The target is the flagellar secretion chaperone FliSB from Pseudomonas aeruginosa.

Target sequence: MYAMKAMKQYQQVSIEAQVSDANPHRLIQLLMQGGLERLAQARGAMEREQIPEKGILIGKAIGIIGGLREALDSERGGELAGNLDRLYEYMIARLVEANTSNDTSLLDEVSALLLEVKSGWDGISH

Starting minibinder: SDEEIEKIVKEFDKMTDDERVSFVAALIQLLVFIVALKGPDSPEAQFMEKLLERLEERDPDAFQKIMDIFLKIYREYA

Here is the predicted structure of the unmutated complex.
């Protein structure tokens, strides 16, 4: 209890210090890192059959991706924002399925998509 | 190229405040992916960083609004 509460409080303070000097792209990098970390933690929780914890962690990853999706305003952002919006929509759908099926391969797929921007970028350019 | 950046800046000046925020949000997210895939020194990343610097000079309030939005997401979910 006390060590875990202190650890969470320390993490929150460390993040606040990082943000105080951050520019917008650094915040997105921290969001992407947080999403990947939540998916890695969810993968471990799923393997250990910790279903409530796994659901919370997947929900947090969905929240990050959903928040980024809302920031795009795809109606105003043109083709680029539309392509990113479709990618985020797909990721969320896969995470919902991973959560209901307890399938770690779906978590791995979304993690790979977060790292594999190049193919989506090439599709936009052509 | 500087010519391409100037062209984009002229189109940015014609956007409404809401359109500018949406446009900048998309560019920032794309830059993060480009840096992750190709590195911060790639020509694509350098072009995007230079473009974003020019847009911030034109409308720093749009960038502050984006900062506030991303911070909210981080505090809620990360």
């Amino acid at each position: 209890m006390y060590a875990m509460k202190a650890m969470k409080q320390y993490q929150q303070v460390s993040i606040e210090a990082q943000v105080s000097d951050a520019n917008p792209h650094r915040l997105i990098q921290l969001l992407m890192q947080g999403g990947l970390e939540r998916l890695a933690q969810a993968r471990g929780a799923m393997e250990r059959e910790q279903i409530p914890e796994k659901g919370i962690l997947i929900g947090k990853a969905i929240g990050i991706i959903g928040g980024l999706r809302e920031a795009l305003d795809s109606e105003r952002g043109g083709e680029l924002a539309g392509n990113l919006d479709r990618l985020y929509e797909y990721m969320i759908a896969r995470l919902v399925e991973a959560n209901t099926s307890n399938d770690t391969s779906l978590l791995d797929e979304v993690s790979a998509l977060l790292l594999e921007v190049k193919s989506g970028w090439d599709g936009i350019s052509h | 190229s500087d010519e391409e950046i100037e062209k984009i800046v002229k189109e940015f000046d014609k956007m409404t405040d809401d359109e500018r925020v949406s446009f900048v949000a998309a560019l920032i997210q794309l830059l993060v992916f480009i840096v992750a895939l190709k590195g911060p020194d790639s020509p694509e990343a350098q072009f995007m960083e230079k473009l974003l610097e020019r847009l911030e000079e034109r409308d720093p309030d749009a960038f502050q609004k984006i900062m506030d939005i991303f911070l909210k997401i981080y505090r809620e979910y990360a």

Every structure and outcome here reflects a computed prediction of the interface, not a lab measurement.

## Round 1: A36L

After a swap of A to L at position 36, predicted binding is worse than that of the starting design. A36, in the binder's second helix, has no consistent contact with the target. Leucine cannot be placed reliably, so the contacts don't explain the loss. The starting sequence remains the working design.

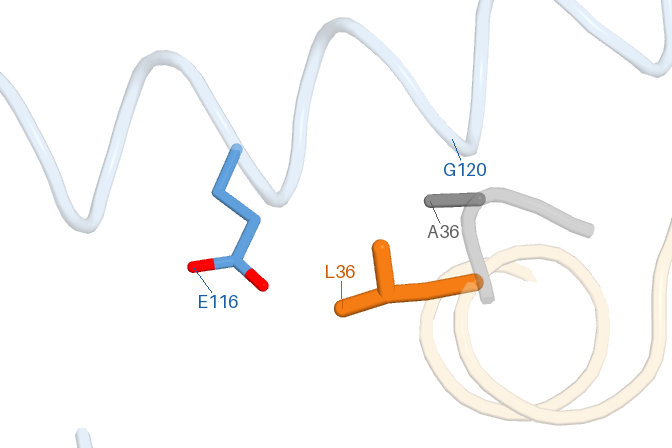
A36L near target E116 and G120, with the old binder overlaid on the new pose, the old side chain gray, the new one orange and target residues blue. Each close-up shows one of several predicted models, with close polar atoms joined by dashes; the discussion ignores those that don't recur across predictions.

## Round 2: V32G

Swapping V to G at position 32 is a predicted improvement. The valine, also in helix 2, rests against target H25 and I28, while glycine only grazes target V117, G120, W121 and I124. Elsewhere on the helix, binder F23, A25 and I28 gain contacts with target R76, A71 and W121, respectively. Removing the side chain may let the whole helix settle more snugly. G32 joins the working design.

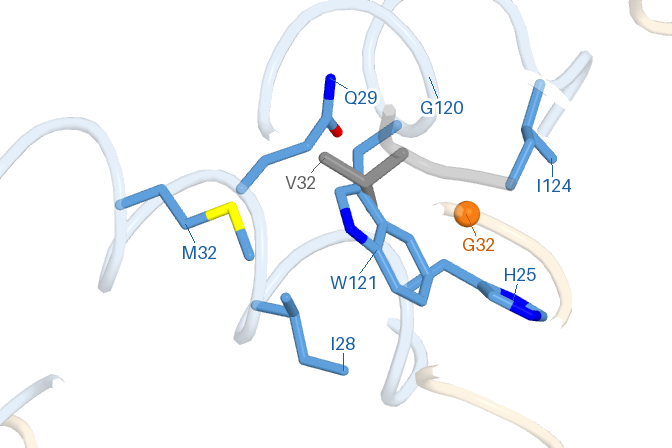
V32G among target H25, I28, M32, G120, W121 and I124.

## Round 3: F70V

Built into the working design, F to V at position 70 greatly loosens predicted binding. From helix 4, the phenylalanine spans a hydrophobic patch formed by target P24, L27, I28, L31 and L68. Valine reaches only L27 and I28 of that patch, and binder Y74 loses target L30. Despite some new contacts on helix 2, the small side chain probably leaves too much space unfilled. F70 stays.

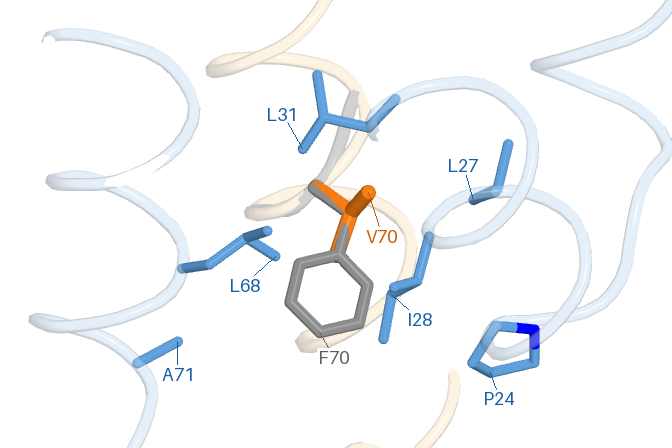
F70V with target P24, L27, I28, L31, L68 and A71.

## Round 4: Y77V

With Y to V at position 77, modelled recognition of the target is poorer than in the working design. The tyrosine, at the end of helix 4, lies against target K60, G63 and I64. Valine gives up the G63 contact and adds a backbone hydrogen bond to target R38. Farther away, binder E19 loses its salt bridge to target R76, and binder S22 and F23 also lose contacts, so the cost may be partly indirect. The swap is dropped.

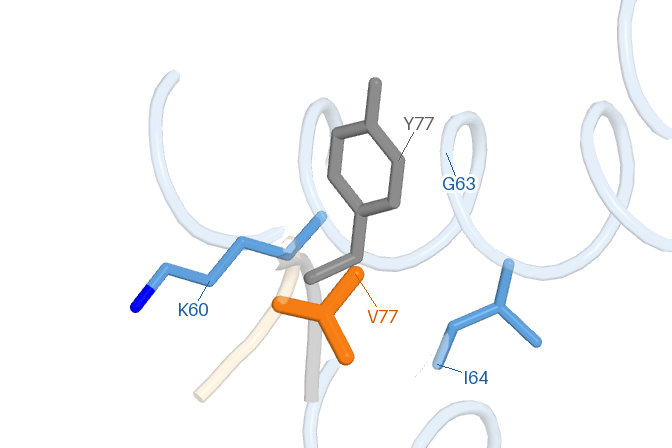
Y77V beside target K60, G63 and I64.

## Round 5: M67R

Introducing M to R at position 67 slightly increases predicted affinity. The methionine in helix 4 touches target N23, P24 and L27. Arginine keeps the P24 and L27 contacts and hydrogen-bonds to the backbone of target V19, S20 and A22. Its long stem seems to stand in for methionine while its polar tip reaches carbonyls near the end of a target helix. R67 is carried forward.

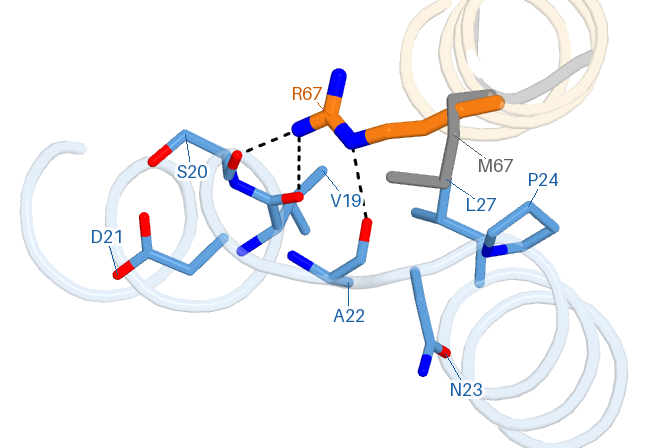
M67R with target V19, S20, A22, N23, P24 and L27.

## Round 6: R75K

After R to K at position 75, computed binding is on par with that of the working design. This helix 4 arginine forms a salt bridge with target E16, whereas lysine finds no lasting partner. The bridge apparently adds little, as is common for charge pairs exposed to water. The working design keeps R75.

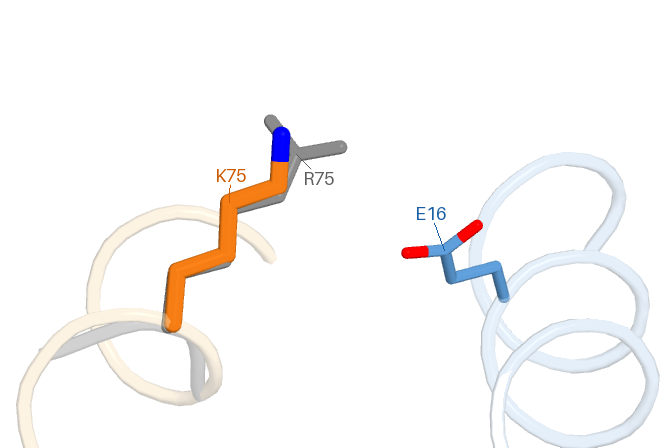
R75K next to target E16.

## Round 7: F33I

The swap of F to I at position 33 is a predicted setback. The ring on helix 2 meets target L80, N83 and L84, while isoleucine meets target L84 and V117. Binder R67 also loses its hydrogen bonds to target V19 and A22. A shorter, branched side chain may fit this surface less well and shift the binder. F33 is retained.

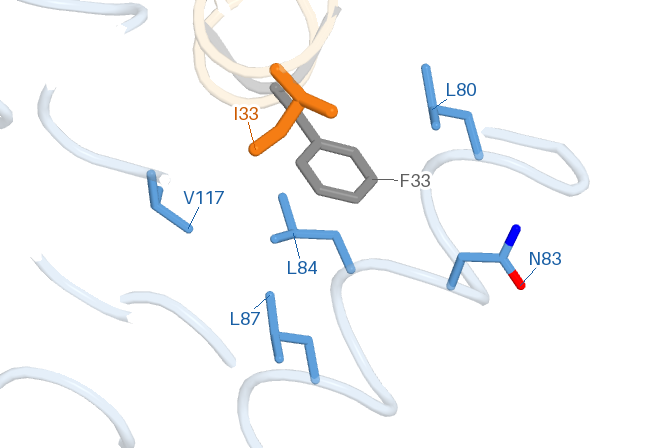
F33I among target L80, N83, L84, L87 and V117.

## Round 8: A26T

Placed in the working design, A to T at position 26 tightens predicted binding by a large margin. The alanine in helix 2 sits against target L72 and D73. Threonine still touches L72 and forms a hydrogen bond to the D73 backbone. Its hydroxyl is the likely source of the gain, supplying a polar anchor for little extra bulk. T26 enters the working design.

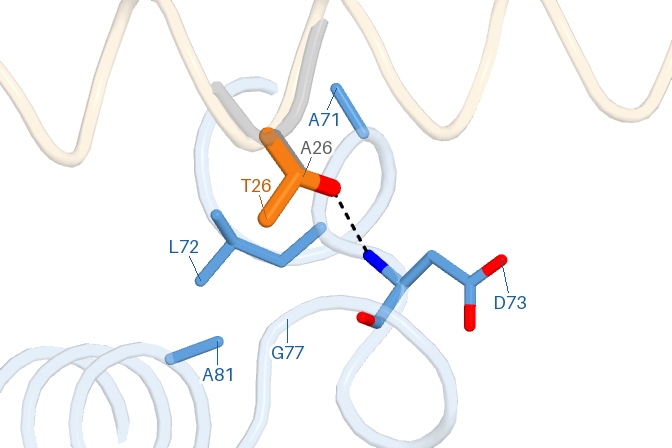
A26T with target A71, L72, D73, G77 and A81.

## Round 9: G32I

In the variant with G to I at position 32, predicted recognition is poorer than in the working design. Where glycine merely skims the surface, isoleucine presses on target I28, M32 and W121. Its neighbors rearrange, gaining some contacts and losing others, including that of binder I28 with target W121. Bulk here probably disturbs how the helix sits, even though the side chain itself makes more contact. G32 stays.

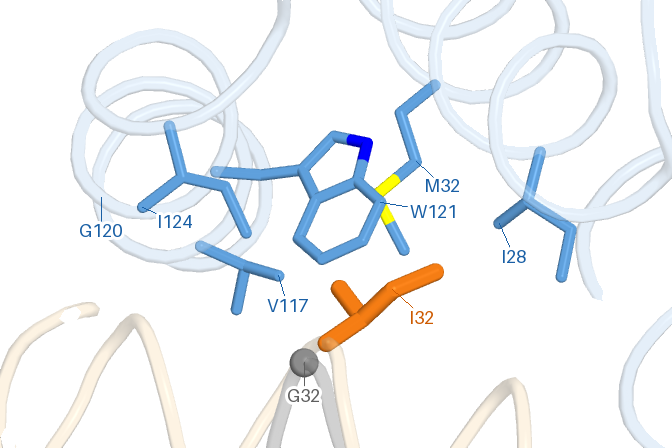
G32I among target I28, M32, V117, G120, W121 and I124.

## Round 10: M15Y

Introducing M to Y at position 15 leaves expected affinity about the same. In this binder loop, both side chains lean on target R76, and the ring appears to offer nothing beyond what methionine provides. Binder S22 picks up target D73 without evident benefit. The swap is not kept.

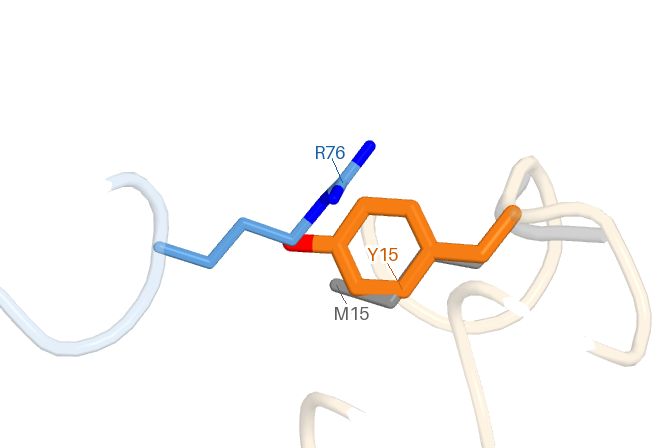
M15Y beside target R76.

## Round 11: G32T

After G to T at position 32, predicted binding is far worse than that of the working design. Threonine replaces glycine's light touch with firmer contact against target V117 and W121, and binder M15 loses target R76. Valine, isoleucine and threonine all branch next to the backbone and all trail glycine, which suggests crowding. A hydroxyl in hydrophobic surroundings may add a further penalty. Glycine remains.

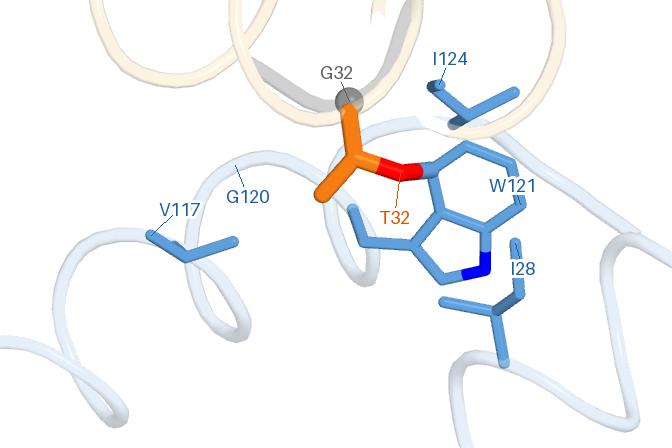
G32T with target I28, V117, G120, W121 and I124.

## Round 12: K10E

Swapping K to E at position 10 is a neutral change in the prediction. Neither residue engages the target consistently from helix 1, which probably explains why reversing the charge matters so little, although some contacts shuffle elsewhere. The working design keeps K10.

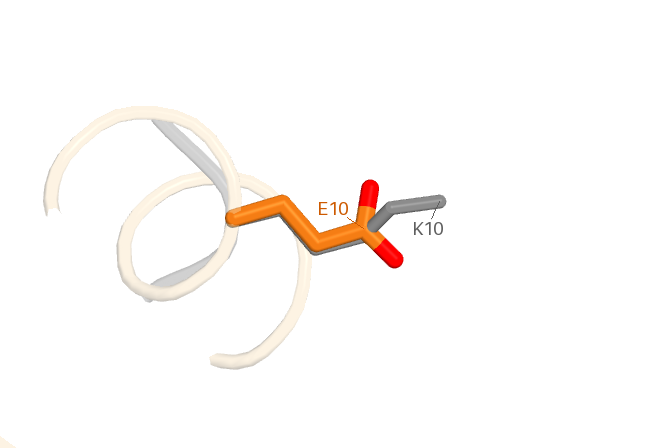
K10E, with no target residue near enough to draw.

## Round 13: L31H

Added to the working design, L to H at position 31 slightly tightens modelled binding. The leucine in helix 2 touches target I124. Histidine preserves that contact and adds a hydrogen bond to target H25. Binder I28 and F33 lose target W121 and N83, respectively, which may offset part of the benefit. H31 is carried forward.

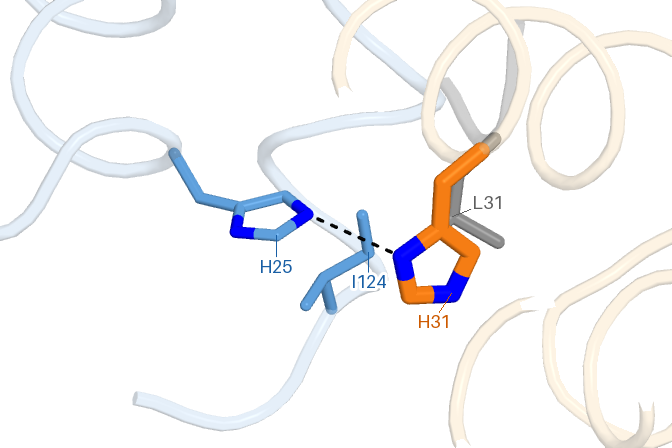
L31H with target H25 and I124.

## Round 14: Y77S

With Y to S at position 77, predicted recognition is about equal to that of the working design. Of tyrosine's target partners K60, G63 and I64, serine keeps only I64, and its backbone hydrogen-bonds to target R38. New hydrogen bonds from binder A78 to target K60 and from binder R67 to target V19 may compensate. The ring therefore looks dispensable, and valine's earlier setback may instead reflect its branched shape. Y77 stays.

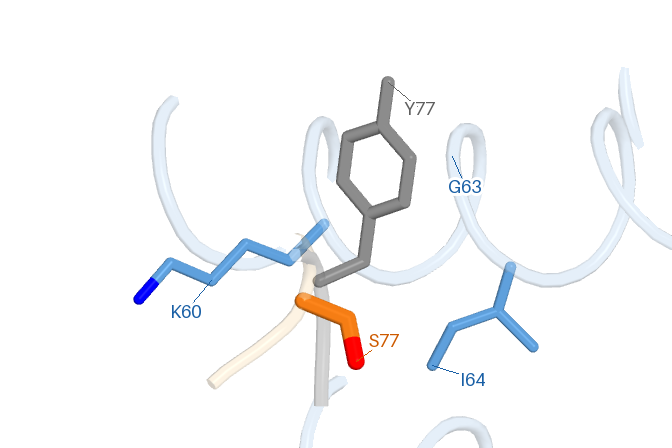
Y77S beside target K60, G63 and I64.

## What this target wants

The best design of the series combines A26T, L31H, V32G and M67R. It is predicted to bind far better than the start, and its interface is modelled with confidence.

Final sequence: SDEEIEKIVKEFDKMTDDERVSFVATLIQLHGFIVALKGPDSPEAQFMEKLLERLEERDPDAFQKIRDIFLKIYREYA

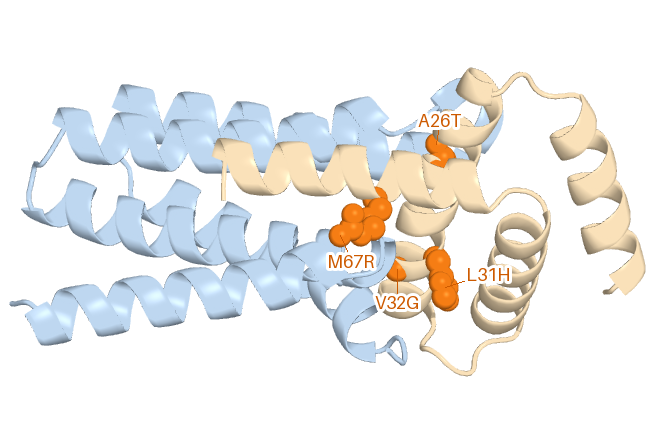
The whole final complex, with the target pale blue, the binder pale orange and side chains that differ from the start as orange spheres.

The predictions favor hydrophobic packing from binder helices 2 and 4. Phenylalanine does better than the smaller replacements tried at position 70, over the target patch around L27, I28 and L31, and at position 33, against target L80 and L84. Binder L30, L71, I73 and Y74 extend this packing, and binder Q29 hydrogen-bonds to target Y88, though none of these is tested by a swap.

Around that core, the predictions favor side chains that add hydrogen bonds. Threonine at 26, reaching the backbone of target D73, brings the largest gain. Arginine at 67 and histidine at 31 bring slight ones. Positions 10, 15 and 75 tolerate the swaps tried, and 77 accepts tyrosine or serine.

The choices predicted to weaken binding are valine at 70 or 77, isoleucine at 33, leucine at 36 and branched side chains at 32, where glycine appears to give the helix room to sit against the target.